Minibinder variants against dihydrofolate reductase

Target, dihydrofolate reductase: MITAMYAVGPNGEFGLRGKLPWGSFKEELDAFYSQLDVLNPDNIIIGAGTYLALPYAVRERMIGASDLFIRADRPLPDDITHDIYTPISMIGDTLPTFLKDQQTVVLGGANLLLEMYQHGHIESAFVSTIFSEQKLEADTHLDSMILDYNYESTRLVYAVGANSDNSLRFVQELVTY

Starting binder: MKLDFSESLAGRDEDDPAYKWAVRRLDIVQSILDDSGIDNLSDAEIAEIEIYLDLVRMINRNQ

The predicted pose of the binder on its target:
């Protein structure tokens, strides 16, 4: 089963100058990684830019828990060879059968998510929708094809979380396609 | 405010992603009401309805 996990604003807000549009939202990050731990996937597929933006402690945890697949146009530089991963140079209409037969989680970024949705590979998603009292600024948005993707059902996984001053709120939902 | 929030969302672009998100969650609320009936809602169903209605209101305040 191939499951996406991502966070997004209600208008598709996904990134701002290489960071999250809402900044640091610890309560959502804690819920996100707790759900990833509960899933305990056999495989993680992640974009190169997204992976390289992760702290080393997070990278080590991913490699220790799951087989890592990095979507990149070319292999990552040798100075990260301590990280064991399988490169993916292209997302096509077919994937290796084991990715579909095992538990596989697809993380960001926006381009990897779009490629996986365009080819019909995503079977479910854990989506955190982020709400802010102030209008979110973003320079990266998820494509409307992802936002409008037809689904069979949604289920509330995390009722509601908020930061300390209630300026940010989130809900986490399981979307089944 | 009425159960049909589509009027409170009136004048918004139908292609607006936040509008679409709100409509889809109002559809979930309506399905719960249709399946259980307003007099037979569980505490969990009431909480889910209140969560989605509150988030839709938050979207409206920011638009």
């Amino acid at each position: 089963m191939i499951t996406a996990m991502y966070a997004v604003g209600p208008n598709g807000e996904f990134g701002l100058r290489g960071k999250l549009p809402w900044g640091s939202f610890k309560e959502e990050l804690d819920a996100f990684y707790s759900q990833l731990d509960v899933l305990n996937p056999d495989n993680i597929i992640i974009g190169a830019g997204t992976y390289l933006a992760l702290p080393y402690a997070v990278r080590e945890r991913m490699i220790g828990a799951s087989d890592l697949f990095i979507r990149a146009d070319r292999p990552l530089p040798d100075d990260i060879t301590h990280d064991i991963y399988t490169p993916i140079s292209m997302i096509g209409d077919t994937l290796p059968t084991f990715l579909k037969d095992q538990q596989t989680v697809v993380l960001g970024g926006a381009n990897l998510l779009l490629e996986m949705y365009q080819h019909g590979h995503i079977e479910s998603a854990f989506v955190s929708t982020i709400f802010s009292e102030q209008k979110l600024e973003a320079d990266t948005h998820l494509d409307s094809m992802i936002l409008d993707y037809n689904y069979e059902s949604t289920r509330l996984v995390y009722a509601v979380g908020a930061n300390s001053d209630n300026s940010l709120r989130f809900v986490q939902e399981l979307v089944t396609y | 405010m009425k159960l049909d929030f589509s009027e409170s969302l009136a004048g918004r672009d139908e292609d607006d992603p936040a509008y679409k998100w709100a409509v889809r969650r109002l559809d979930i609320v309506q399905s719960i009401l249709d399946d259980s009936g307003i007099d037979n809602l569980s505490d969990a169903e009431i909480a889910e309805i209140e969560i989605y209605l509150d988030l839709v209101r938050m979207i409206n305040r920011n638009q």

All structures and binding effects described here are computed predictions, not measurements.

The first mutant, L55E, replaces a leucine in the binder's third helix that rests against target residues F131 and V171. When it is introduced, the predicted complex is far weaker, and the starting binder remains the working design. No reliable bound arrangement emerges, probably because burying a charge against these nonpolar side chains is costly.

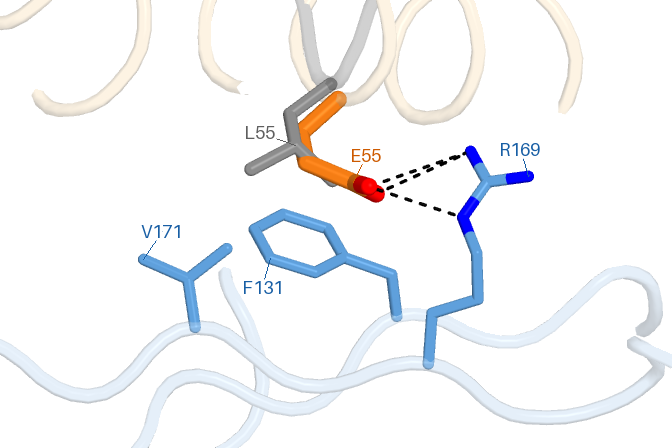
L55E near target F131, R169 and V171, with the old side chain gray, the new one orange and target residues blue. Dashes in these pictures mark polar contacts in a single prediction; the text counts only contacts that most of the models share.

M58Y changes a third-helix methionine lying against target F131, S132, E133 and R169. The takeaway is that predicted binding deteriorates, so methionine stays. Tyrosine keeps those neighbors and hydrogen bonds to the E133 backbone, but binder R61 loses its salt bridge to E133. The rigid ring may fit less comfortably than a flexible chain.

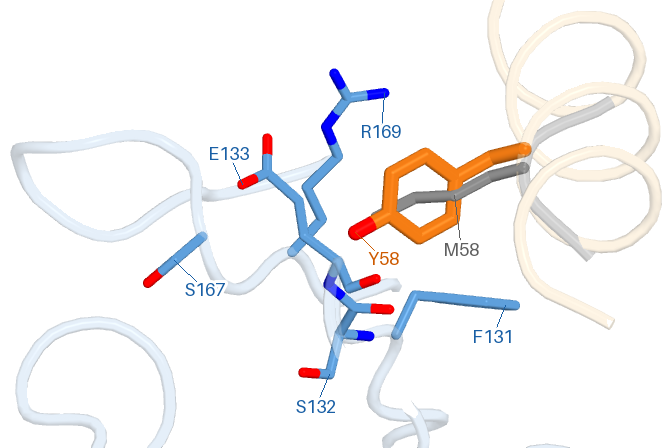
M58Y beside target F131, S132, E133 and R169.

W21F/R25N/I28H alters the second helix, where W21 sits against target T129 and F131, R25 forms a salt bridge with target E173, and I28 grazes target T154. Put simply, this binder is predicted to stick far less tightly, and it is dropped. It cannot be placed on the target with confidence. Shrinking the ring and removing the positive charge could both hurt, but the mutations' effects cannot be separated.

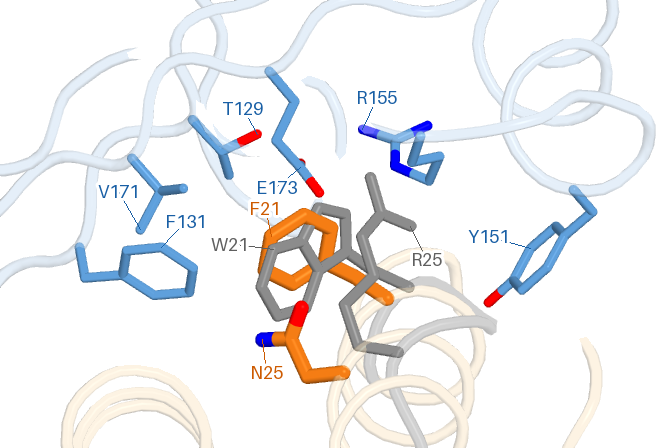
W21F and R25N with target residues including T129, F131 and E173.

L55P returns to the binder leucine that covers target F131 and V171. It probably leaves the binder holding on far less tightly in the model, and is not kept. Proline still touches F131, while binder I51 picks up V171. The likely problem is distortion of the third helix, since proline lacks the amide hydrogen that helical bonding needs.

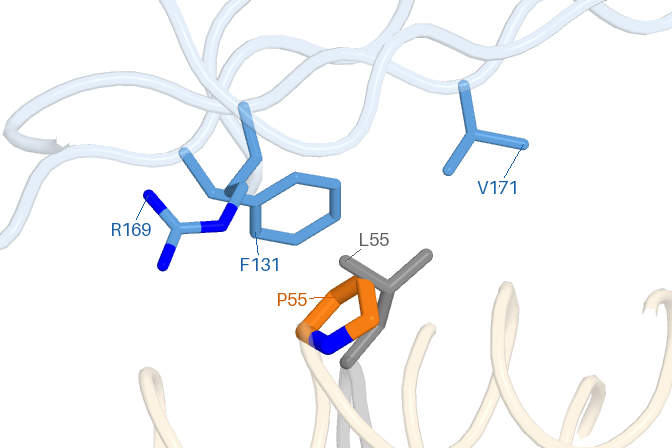
L55P near target F131, R169 and V171.

D16S/L33V/L55A changes a loop aspartate that brushes target N11, a second-helix leucine with no lasting target contact, and the same leucine over target F131 and V171. Given these mutations, the mutant is expected to surpass the working design in binding, and takes its place. S16 still brushes N11, V33 makes no lasting contact, and A55 touches only F131. Binder I51 gains target L156, while binder R24 leaves target Y151. A small, uncharged, helix-friendly alanine may settle where glutamate and proline do not, though no single mutation can take the credit.

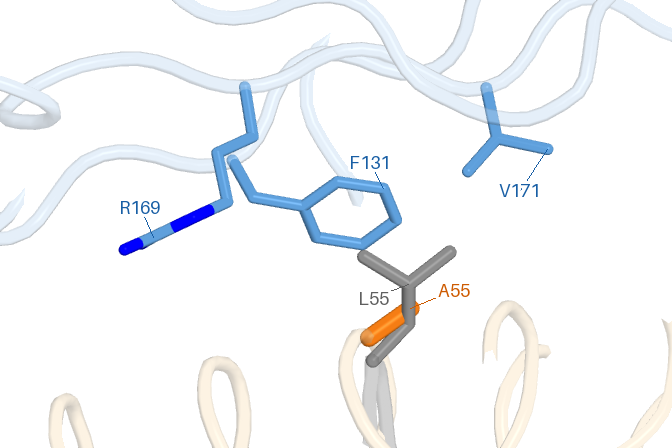
L55A near target F131, R169 and V171.

P17Y replaces a second-helix proline nestled against target N11 and L147. The model suggests that it greatly hinders recognition, so proline stays. Tyrosine touches target P10 and L147, and hydrogen bonds disappear between the binder's A18 backbone and N11, and between binder R24 and the L147 backbone. The bulky ring seems to push this part of the helix out of position.

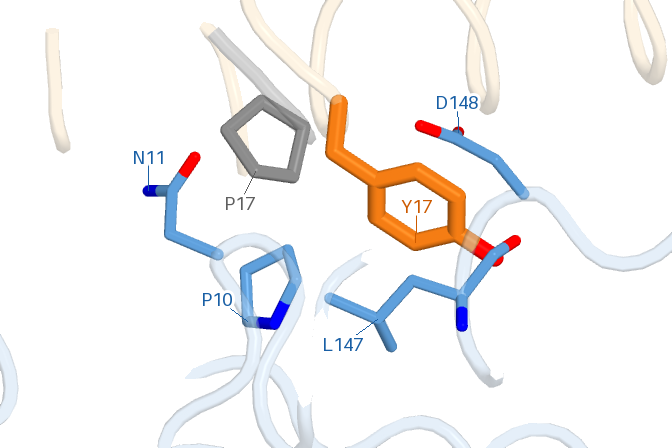
P17Y among target P10, N11, L147 and D148.

A18G trims a second-helix alanine that touches target P10 and uses its backbone to hydrogen bond with target N11 and the P10 backbone. With glycine introduced, the modelled complex is about as tight, and the working design is unchanged. The packing goes but the hydrogen bonds survive, suggesting that the methyl group is dispensable.

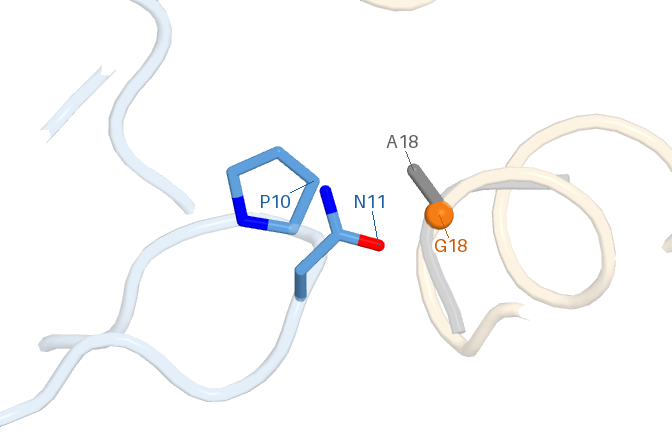
A18G beside target P10 and N11.

P17I/I59Y/N62R changes the proline against target N11 and L147, along with two third-helix residues: I59, which contacts target P10 and F131, and N62, which hydrogen bonds to the target's S132 backbone. The upshot is that predicted binding deteriorates sharply, and the set is discarded. No dependable complex is found. Larger side chains may crowd the interface, but the responsible mutation is unknown.

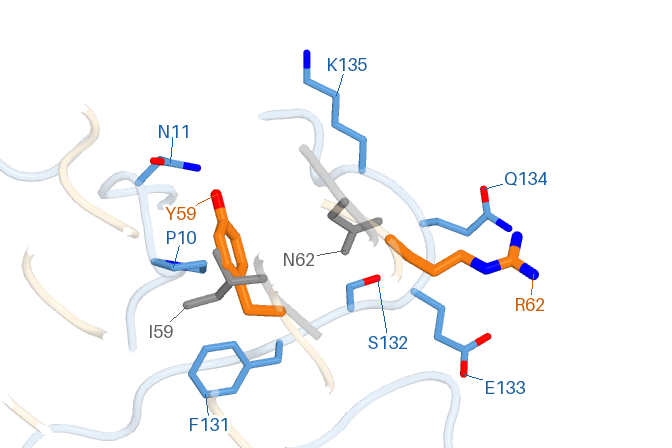
N62R and I59Y with target residues including P10, F131 and S132.

A18I enlarges the binder alanine whose backbone bonds to target P10 and N11. In short, the binder is predicted to stick much less tightly, so alanine stays. Isoleucine touches both residues, but the backbone hydrogen bonds are gone, although binder R24 regains target Y151. Since glycine is tolerated, this position probably must be small enough to let the backbone approach.

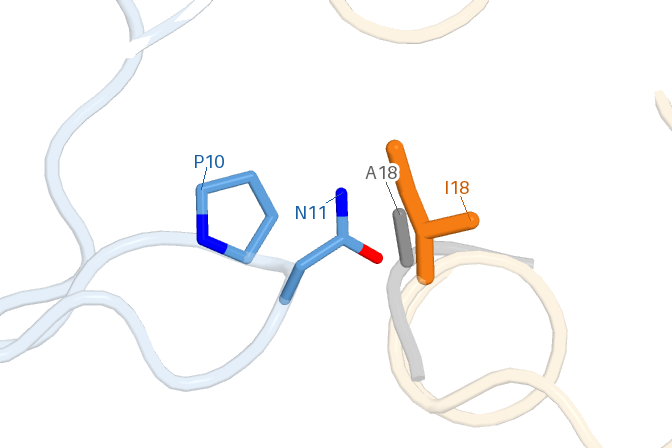
A18I beside target P10 and N11.

S16L swaps the binder's loop serine, which only skims target N11. It probably leaves modelled binding about as tight, and is not adopted. Leucine also just skims N11, and binder R24 again meets target Y151. Position 16 appears too peripheral for this change to matter.

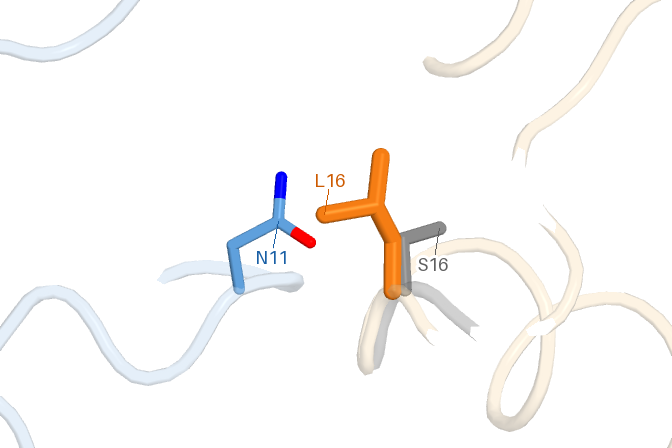
S16L near target N11.

R25Y replaces the second-helix arginine paired with target E173. This mutant is expected to fall short of the working design in binding, and is set aside. Tyrosine hydrogen bonds to E173 and leans on target F131, while binder W21 trades F131 for target L147. Binder R24 leaves the L147 backbone for target Y151 and a salt bridge with E173, and binder Y52 loses its hydrogen bond to E173. The rearranged contacts apparently do not repay the loss of the original network.

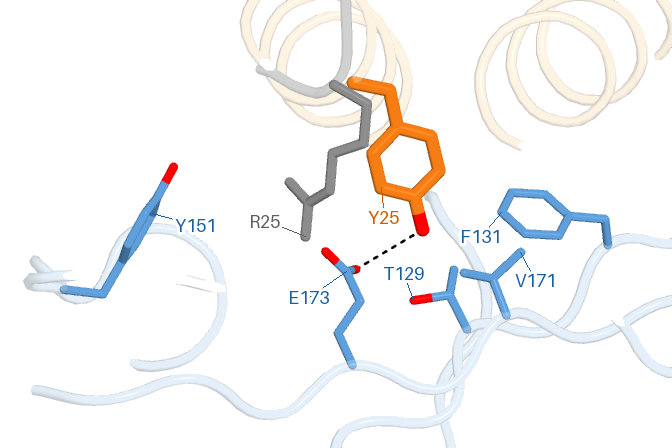
R25Y with target residues including F131, Y151 and E173.

S8L changes a first-helix serine that has no persistent contact with the target. The model suggests that it enhances recognition, and this mutant becomes the working design. Leucine makes no persistent contact either, so the interface does not explain the gain. Its stronger helix preference might stabilize the binder's fold.

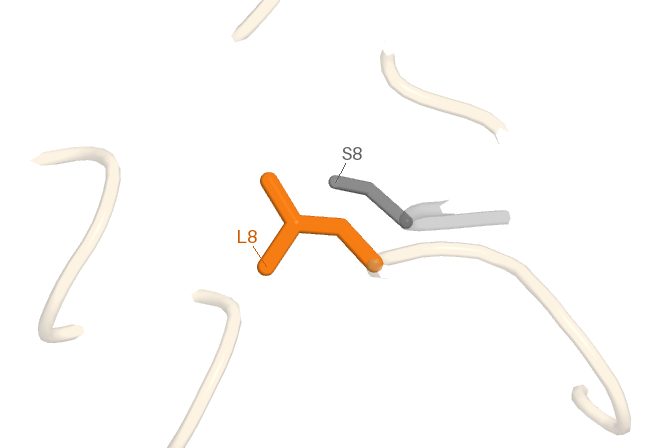
S8L, with no target residue close enough to draw.

R12I replaces a binder loop arginine that also lacks a regular target partner. When it is introduced, the predicted complex is tighter, and the mutation is carried forward. Isoleucine finds no partner itself, but binder D54 gains a salt bridge with target R169. The benefit may be indirect, through a change in how the binder sits.

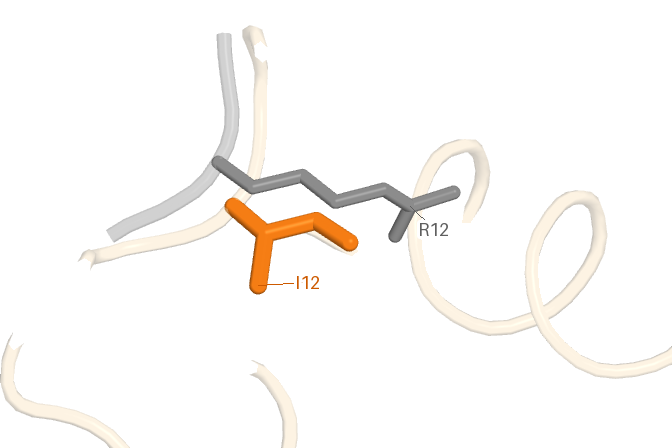
R12I, with no target residue close enough to draw.

R61K changes the third-helix arginine that forms a salt bridge with target E133. The takeaway is that computed binding holds steady, and arginine is retained. Lysine keeps no stable target contact, which suggests that this bridge contributes little.

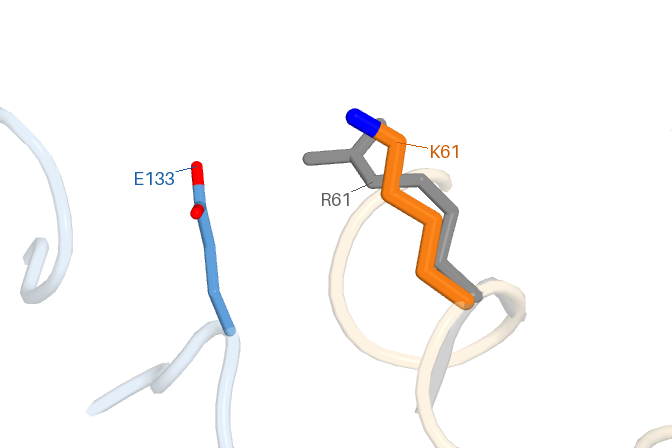
R61K near target E133.

E7P/R24K/R61K changes first-helix E7, which has no sustained target contact, second-helix R24, which now touches and hydrogen bonds to target Y151, and R61, the partner of target E133. Put simply, the binder is predicted to stick much as before, and the set is not adopted. P7 remains disengaged, K24 touches Y151 without the hydrogen bond, and K61 bridges to E133 this time. The lysines seem adequate substitutes, though opposing effects could cancel.

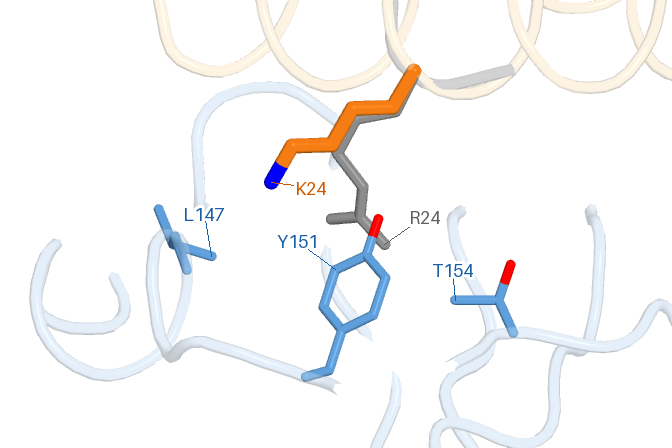
R24K near target L147, Y151 and T154.

R61E reverses the charge of the binder residue paired with target E133. It probably leaves computed binding about as tight, and the working design stands. Glutamate holds no lasting contact and may simply turn toward solvent, further evidence that the bridge is optional.

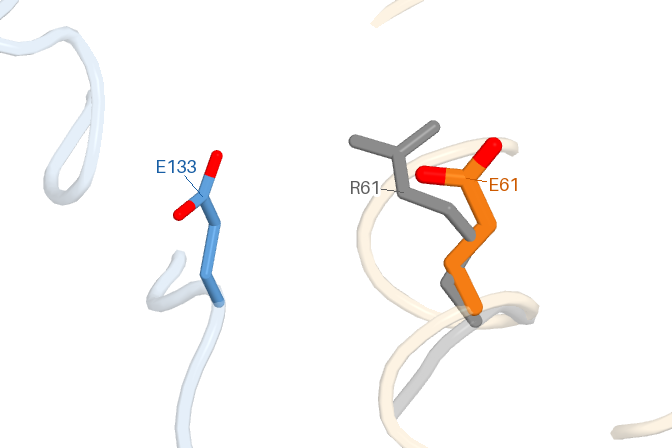
R61E near target E133.

W21V/M58N/N62D alters three interface residues. Binder W21 lies on target T129 and F131 and hydrogen bonds to T129, while M58 rests on target F131 to E133 and R169. Binder N62 now hydrogen bonds to the target backbone at S132, Q134 and K135. The mutant is expected to fall far short of the working design in binding, and is dropped. Its placement is uncertain. Lost nonpolar cover on F131 and aspartate's inability to donate side-chain hydrogen bonds are plausible causes, though neither is isolated.

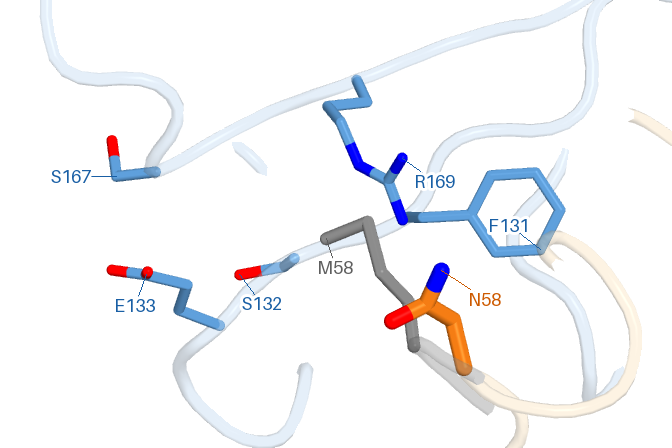
M58N beside target F131, S132, E133 and R169.

A18V/I51L/N62L changes the alanine bonded to target P10 and N11, a third-helix isoleucine against target L156, A159 and V160, and the asparagine bonded to target S132, Q134 and K135. The model suggests that this strongly hinders recognition, so none is kept. V18 touches P10 without the backbone hydrogen bonds, L51 loses V160, and L62 merely grazes target F131 and E133. Binder D54 and I59 also lose target R169 and P10, respectively. Valine's behavior echoes A18I, but all three mutations may contribute.

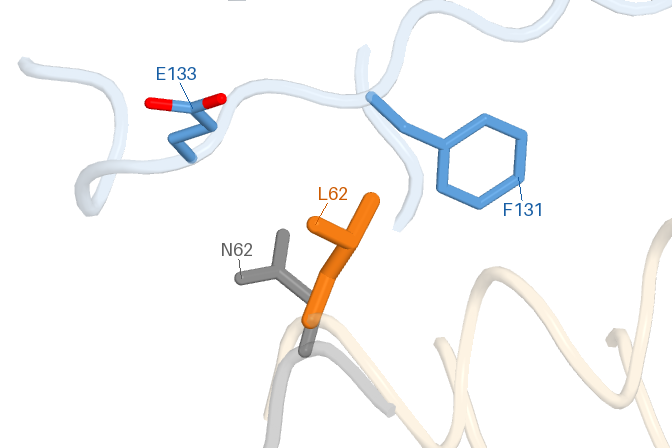
N62L near target F131 and E133, with the old binder laid onto the new pose.

The best design overall carries S8L/R12I/D16S/L33V/L55A and is predicted, with a confidently modelled interface, to bind far better than the starting binder.

Its sequence: MKLDFSELLAGIDEDSPAYKWAVRRLDIVQSIVDDSGIDNLSDAEIAEIEIYLDAVRMINRNQ

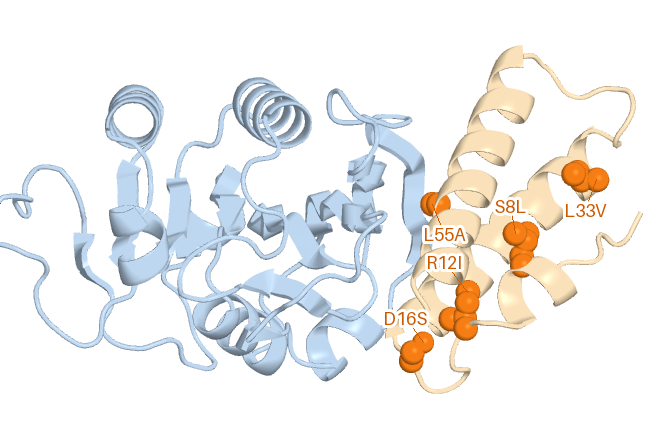
The whole final complex, with the target pale blue, the binder pale orange and side chains that differ from the start as orange spheres.

The predictions favor a binder whose second and third helices surround target F131 with nonpolar side chains: tryptophan at 21, alanine at 55, flexible methionine at 58 and isoleucine at 59. Binder I51 and Y52 extend this surface to target L156. Around it, they favor compact proline at 17, alanine or glycine at 18 so that the backbone reaches target P10 and N11, arginine at 25 for target E173, and asparagine at 62 for the backbone around target S132. The preferred residues at 21, 51, 55, 59 and 62 rest on combined mutations, and Y52 on contacts alone, so they are less certain.

Binder positions 16 and 61 appear tolerant, while leucine at 8 and isoleucine at 12 improve predicted binding without steady target contact. The predictions disfavor glutamate or proline at 55, branched bulk at 18, and tyrosine at 17, 25 or 58, where new contacts come at the expense of existing polar ones.